Tuning a nanobody against a bacterial methylase

The starting design is a 122-residue nanobody that sits against loops and strands of its target, a bacterial methylase involved in ubiquinone/menaquinone biosynthesis.

Target sequence: MFSVEFLHVIREFEYGKVVERLSPGIRILEIGGGTGYQAKRLKEDGYVVDSIDMPDSNYVGQLEFPVQPYDGRNIPFPDDSFDVVFSSNVLEHVLDLPYLQAEIKRVLKPGGYCVHLMPSGAWRFWTNMAHYTELVQRLLGLAPRLLPKGFSKSARSDAMSVLRLMVSTAKHYAIVPRHGETGNALTEIKTFSSRHWREHFTNQLFTVDEATAVGLFYTGHMVLGPRLSLKSRQKASKWLGSACVIYVVRPA

Starting nanobody: EVKLVESGGGLVQPGGSLRLSCAASGFTVSTAYMAWYRQTPGKQRDLVADISSLGSIYYGDSVKGRFTISRDNTKNTVYLQMNSLKPEDTAVYYCTAVYPVPSPPRRNERSWGQGTQVTVSS

In silico complex, binder last:
């Protein structure tokens, strides 16, 4: 349970961490701009920014910034165009990631770098746990409806219908859906790890300058929503892990 | 108060050369993003060349190899050397800067010059 306003609170915290890694007086490409919220924030802070995303994005009807469509593979800018390439929750969704990484290198100016914000293995793990917590809550909400209102055929038929609904609900929740494009929710705990991403960037001929936890705990369900404050989520991240990690990388 | 003053425009024959200057005051060009844009009537401004605070340079495809952007930090000035000029290069050329403002939270501001006309015709 959460609002668009609370989601912006989370995004503003993450934005602040991203800006800490940005030099002043640079030109930025954002990949996977979504609604354009972070690109709008960058423009408000005076950066020269271009944003791209795929045209079939769920965000097309709610743009906050001009996000240029692209095919998900070929970056529509010349060689050596940008000082920084920025992405937030994008690389885990890319099918041909080596191809996109080569395009990123192509559009980066010499001495340019990347800032990527991505979900962590901890985020995957706790999102898996929250999925089954949600199932338990739904079943507990249905359980009082099993109590017979009498011993009539109608009362037993009503209880049987509720039981069938509970079984159907449990079957629907049995498998946690994956977040990325490959594997499943269990394999993603490994593939979202910072060890996995460091190996990927190194294999794609990037140097990893930094892999730093953002320091904010949340799940895909955003458990407790606004009831769990930003400060509490920062404290929780020390024990439960940060939902996202910032990677600063540069072509080797 | 920030000012960008362009100069060096004019009329030149095809194949000729011009050197545009953008004298900056109110900020330091070496810590800023500096760029040249050009605009023909009825069209949007096009990025011609830029140089970032990191020292990295970009040229638009239509000018690569013919134009050179540079800066002189002692004069706080950015130049655009335009060689082998073509009629298609006819436009108003604008200098622009993006520079940090020293106030919390940290932010950048953008300023534009007044523009200088370049005309390439026989």

Numbering runs sequentially along each chain, and residues belong to the nanobody unless marked as the target's. CDR2 supplies much of the interface: D50 forms a salt bridge with target K109, S52 hydrogen-bonds to target D83, and S53 to the backbone of target P24 and G25. From CDR1, Y33 rests against target G25 and V48. In CDR3, V98 and P100 lie against target V48 and P24 respectively, while N108 hydrogen-bonds to the backbone of target D45. All structures and effects on binding described here are computed, not measured.

Round 1. Q: The starting design is the current lead. Its L54 lies against target I26, and N108 bonds to the backbone of target D45 and touches target G46. What follows from L to M at position 54 with N to T at position 108? A: The variant is a poorer predicted binder, with no reliable placement on the target. Threonine may be too short to reproduce the asparagine's side-chain bond, though either mutation could be responsible.

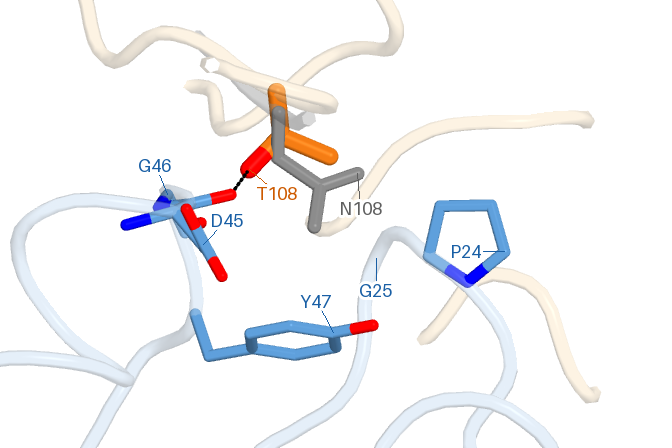
N to T at position 108, with the old side chain gray, the new one orange, and target P24, G25, D45, G46 and Y47 blue. In every panel, a dashed line is a polar contact in that particular model; the description keeps to bonds found in a majority of the models.

Round 2. Q: S56 touches target K109 and hydrogen-bonds to the backbone of target P110, while V98 meets target V48. How does S to A at position 56 fare alongside V to I at position 98? A: The pair is predicted to be deleterious. The binding geometry becomes uncertain. Alanine lacks the bonding hydroxyl and isoleucine adds bulk, and either might matter.

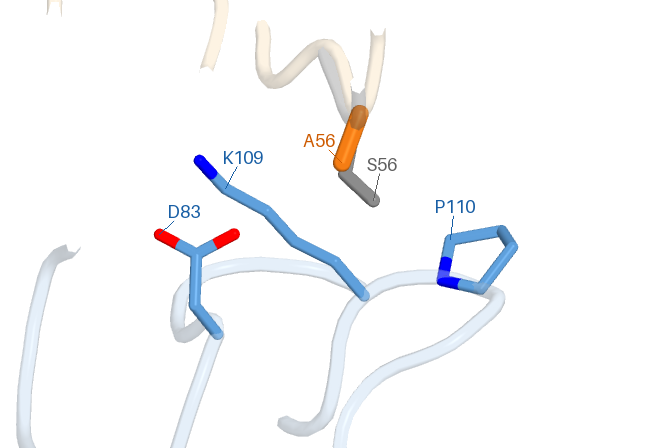
S to A at position 56, overlaid on the earlier pose, near target D83, K109 and P110.

Round 3. Q: A32 only grazes target G25, and S52 bonds to target D83. What is the effect of A to T at position 32 plus S to Q at position 52? A: The modelled interface deteriorates, leaving no trustworthy contacts to inspect. Glutamine may overshoot an aspartate that serine reaches comfortably, but its effect cannot be separated from the threonine's.

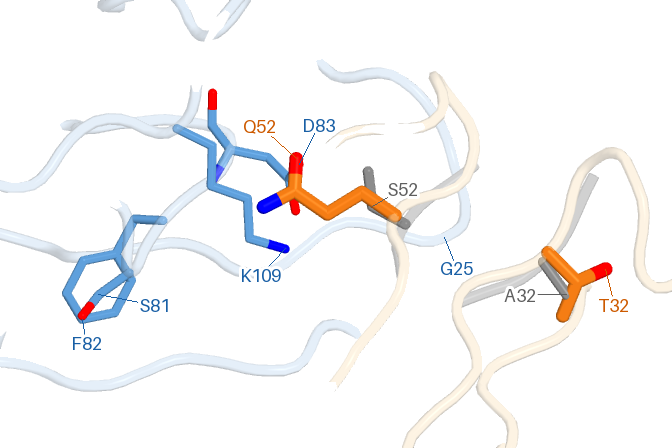
S to Q at position 52 and A to T at position 32, overlaid on the earlier pose, near target G25, D83 and K109.

Round 4. Q: Y33 covers target G25 and V48, while I57 brushes target D80 and K109. What happens with Y to K at position 33 and I to D at position 57? A: Together they are predicted to be damaging, and no dependable pose emerges. Both introduce charge, which could be costly for a lysine over a nonpolar patch or an aspartate near target D80.

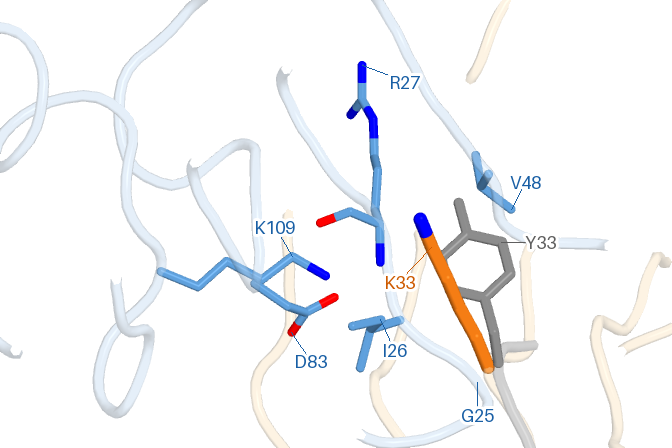
Y to K at position 33, overlaid on the earlier pose, near target G25, R27 and V48.

Round 5. Q: R110 makes only glancing contact with target V48. What does R to K at position 110 do? A: It gives a poorer predicted binder whose position on the target is unclear. The charge is preserved and the original contact is marginal, so the contacts do not explain this result.

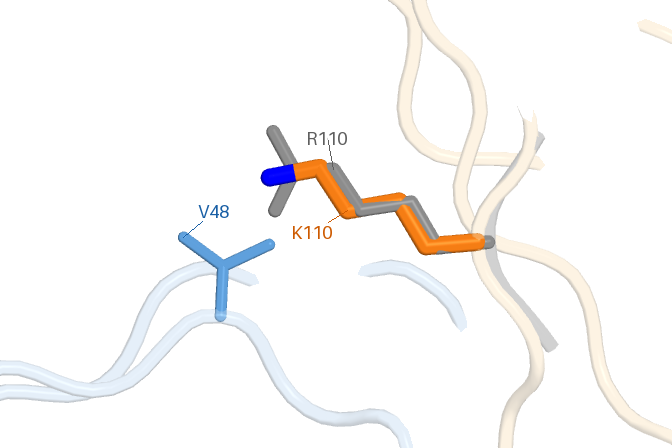
R to K at position 110, overlaid on the earlier pose, near target V48.

Round 6. Q: Y33 sits on target G25 and V48, and S56 engages target K109 and P110. What comes of Y to V at position 33 with S to G at position 56? A: The modelled interface deteriorates, and the complex has no convincing arrangement. Both side chains shrink, so lost packing is a plausible cause, as is the missing serine hydroxyl.

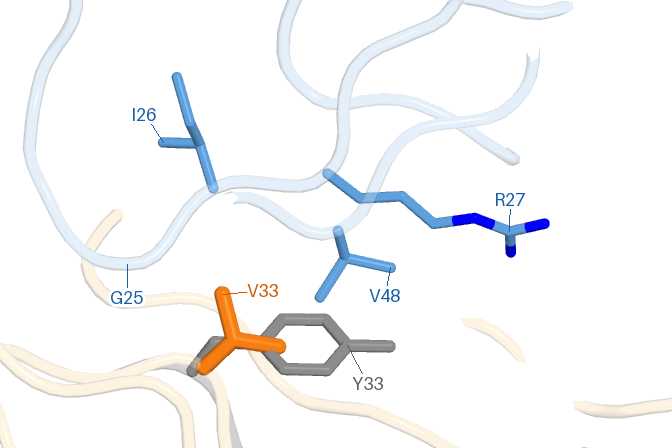
Y to V at position 33, near target G25, I26, R27 and V48.

Round 7. Q: What if the tyrosine over target G25 and V48 changes alone, through Y to Q at position 33? A: This mutation is predicted to be deleterious. The nanobody cannot be placed with confidence, perhaps because a flexible, polar amide covers glycine and valine less well than a ring does.

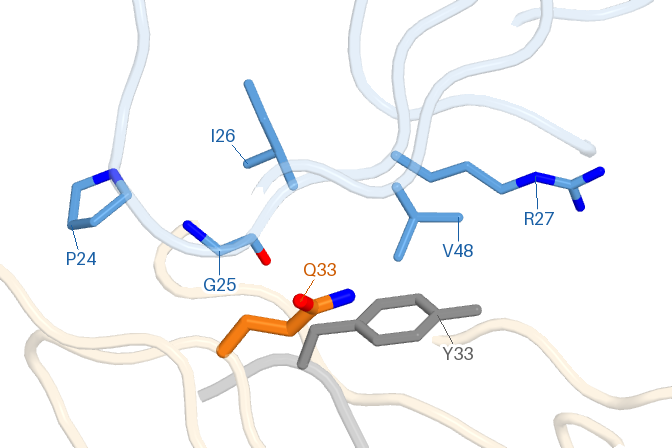
Y to Q at position 33, near target P24, G25 and V48.

Round 8. Q: S52 offers its hydroxyl to target D83. How does the design respond to S to T at position 52? A: It becomes a poorer predicted binder, without a well-defined pose. Threonine keeps the hydroxyl, which suggests that its extra methyl group crowds the site or turns the hydroxyl away from the aspartate.

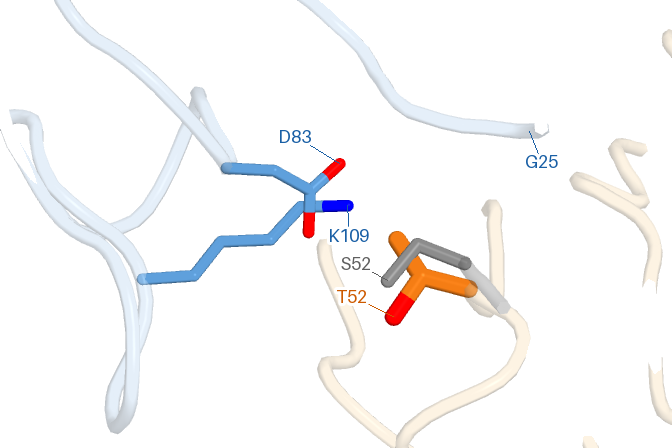
S to T at position 52, overlaid on the earlier pose, near target G25, D83 and K109.

Round 9. Q: D50 pairs with target K109, and Y58 leans on target P78 and S81. What results from D to Y at position 50 and Y to F at position 58? A: The combination is predicted to be damaging, and its contacts are uncertain. Losing the salt bridge is a likely reason, although removing the hydroxyl at position 58 may contribute.

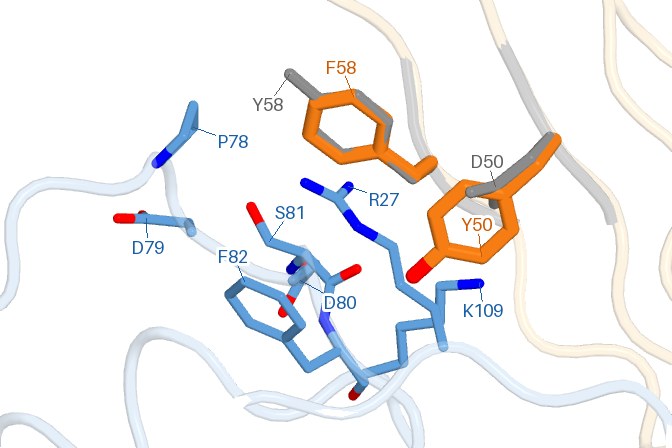
D to Y at position 50 and Y to F at position 58, overlaid on the earlier pose, near target P78, S81 and K109.

Round 10. Q: Y33 contacts target G25 and V48, whereas P104 has no lasting contact. What follows from Y to L at position 33 with P to S at position 104? A: The variant is a far better predicted binder and becomes the current lead, carrying both mutations. L33 covers the same two target residues, and S104 finds no steady partner. Elsewhere, L54 gains contact with target Y113 and R106 with target V19 and E20, while V98 loses target V48. Leucine may fit the patch more neatly, or removing proline may let CDR3 settle differently, so neither earns sole credit.

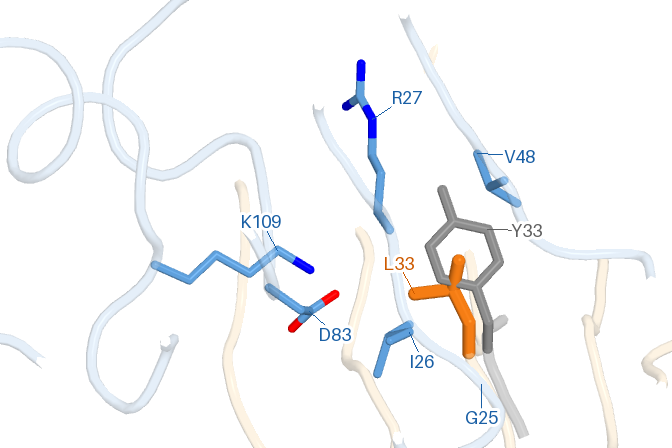
Y to L at position 33, near target G25, R27 and V48.

Round 11. Q: E109 has no consistent contact with the target. What does reversing its charge, E to K at position 109, do? A: The mutation is predicted to be neutral and is not kept. The lysine also lacks a steady partner, though V98 regains target V48. Charge here probably matters little.

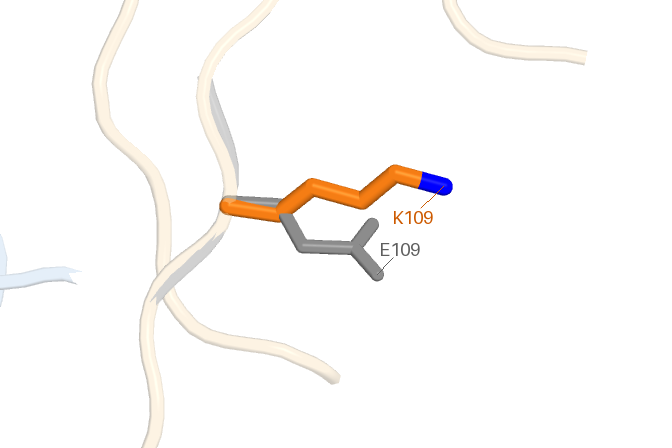
E to K at position 109, with no target residue close enough to be drawn.

Round 12. Q: L33 rests on target G25 and V48. How does L to W at position 33 fare? A: The modelled interface deteriorates sharply, and no credible pose remains. Tryptophan is also hydrophobic, so its large, rigid rings are the likely problem.

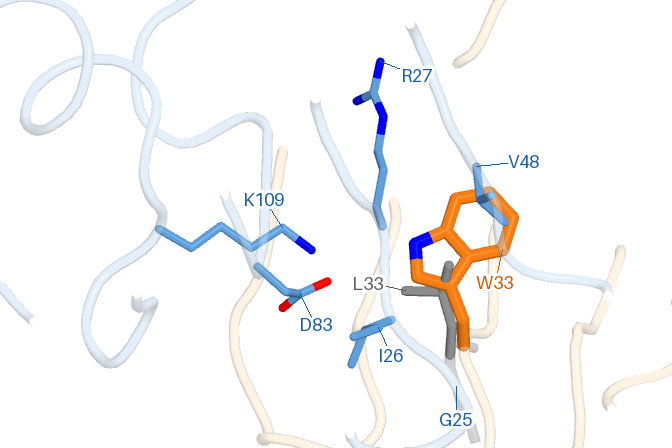
L to W at position 33, near target G25, R27 and V48.

Round 13. Q: S56 touches target K109 and bonds to target P110, while P100 lies against target P24. What happens with S to V at position 56 and P to F at position 100? A: The pair is predicted to be highly damaging, with the docking left unresolved. Valine removes a hydroxyl and branches close to the backbone, while phenylalanine adds bulk and may reshape CDR3. Either could explain the loss.

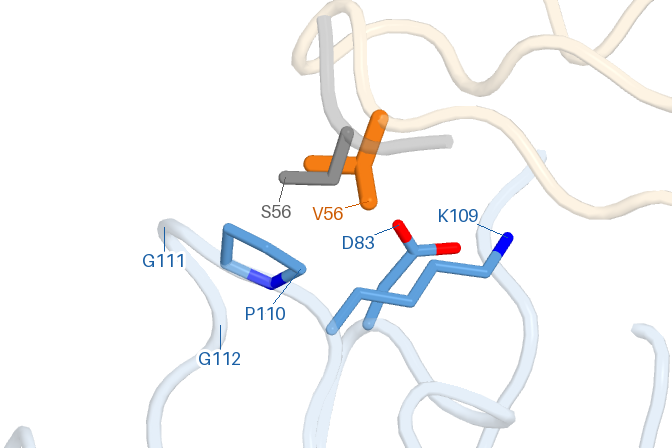
S to V at position 56, near target K109, P110 and G111.

Round 14. Q: S52 still hydrogen-bonds to target D83. What is the effect of S to R at position 52? A: A much poorer predicted binder results, with no reliable orientation. Arginine can pair with aspartate in principle, but here it is probably too long, and it may bring positive charge close to target K109.

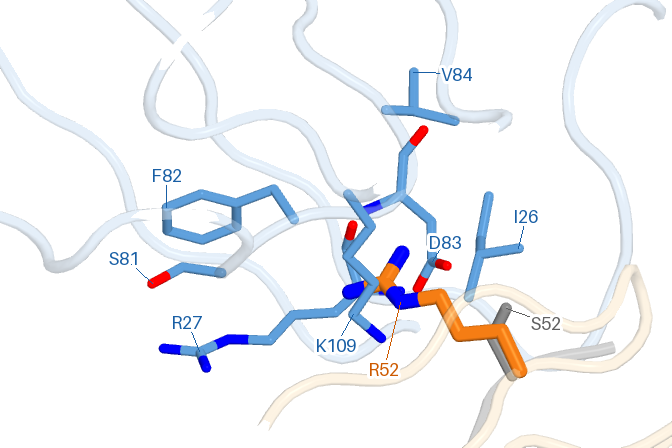
S to R at position 52, overlaid on the earlier pose, near target R27, D83 and K109.

Round 15. Q: S56 lies against target K109 and bonds to the backbone of target P110. What comes of S to L at position 56? A: The mutation is predicted to be strongly advantageous and joins the current lead. L56 nestles against target K109 and G111, and its backbone hydrogen-bonds to that lysine. N108 also gains contact with target P24, while R106 loses target E20. Broader nonpolar contact along the target loop seems to outweigh the serine's lost bond.

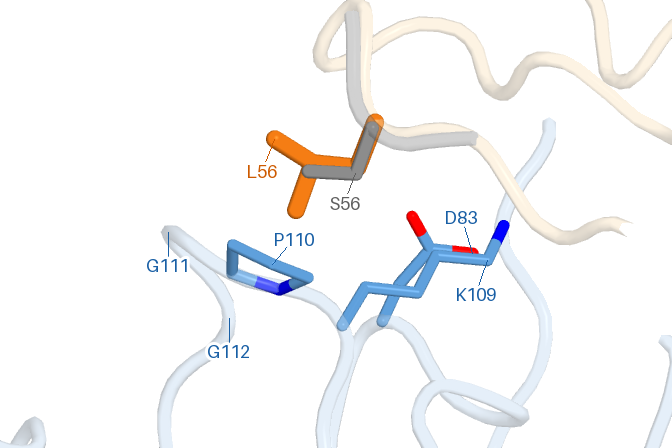
S to L at position 56, near target K109, P110 and G111.

Round 16. Q: L56 contacts target K109 and G111. N108 touches target P24 and G46 and bonds to the backbone of target G25 and D45. What do L to N at position 56 and N to G at position 108 do? A: The modelled interface deteriorates greatly. N56 retains both packing partners and bonds to target D83, and K64 gains a salt bridge with target D80, but G108 merely skims target D45 and G46. The new polar contacts apparently cannot repay the bonds lost at position 108, though losing leucine may also count.

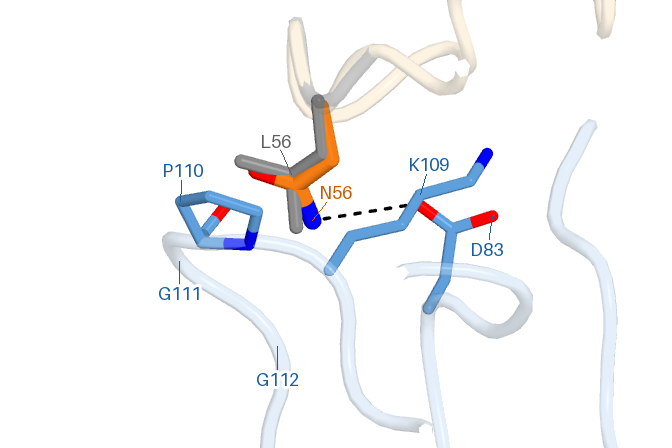
L to N at position 56, near target D83, K109 and G111.

Round 17. Q: N108 bonds to the backbone of target G25 and D45, and R110 grazes target V48. What results from N to D at position 108 with R to N at position 110? A: The pair is predicted to be severely deleterious, and the pose becomes uncertain. Aspartate's charged side chain cannot donate hydrogen bonds to backbone carbonyls, and both mutations make the loop more negative near target D45. Either effect could contribute.

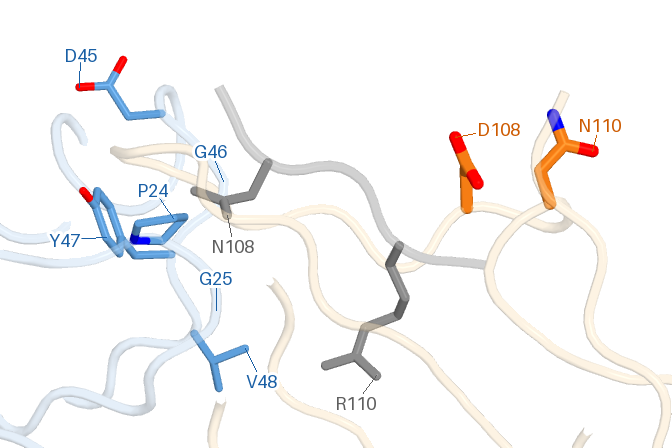
N to D at position 108 and R to N at position 110, overlaid on the earlier pose, near target G25, D45 and V48.

The best design overall comes from round 15 and is a far better predicted binder than the start, with a confidently modelled interface. It carries Y to L at position 33, S to L at position 56 and P to S at position 104.

Final nanobody: EVKLVESGGGLVQPGGSLRLSCAASGFTVSTALMAWYRQTPGKQRDLVADISSLGLIYYGDSVKGRFTISRDNTKNTVYLQMNSLKPEDTAVYYCTAVYPVPSSPRRNERSWGQGTQVTVSS

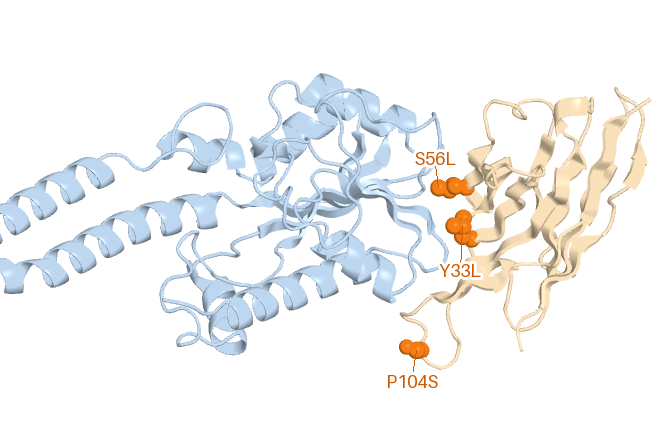
The whole final complex, with the target pale blue, the nanobody pale orange and the side chains that differ from the start as orange spheres.

Against this target, the predictions favor moderate-sized nonpolar side chains around a few closely fitted polar contacts. Leucine at position 56, against target K109 and G111, has the clearest support because its benefit appears in isolation. Leucine also suits position 33, over target G25 and V48, although its gain comes together with serine at position 104. In the final model, L54, Y58, V98 and P100 add packing against target I26, S81, V48 and P24 respectively.

For the polar contacts, the predictions favor an aspartate at position 50 facing target K109, a small serine at position 52 facing target D83, and an asparagine at position 108 bonding to the backbone of target G25 and D45. Positions 50 and 108 change only in paired mutations, so that advice is less certain, and S53 keeps its bonds to the target backbone without ever being varied. The predictions argue against enlarging position 52, placing a polar or very bulky residue at position 33, and assuming that a lightly contacting residue such as R110 is free to change.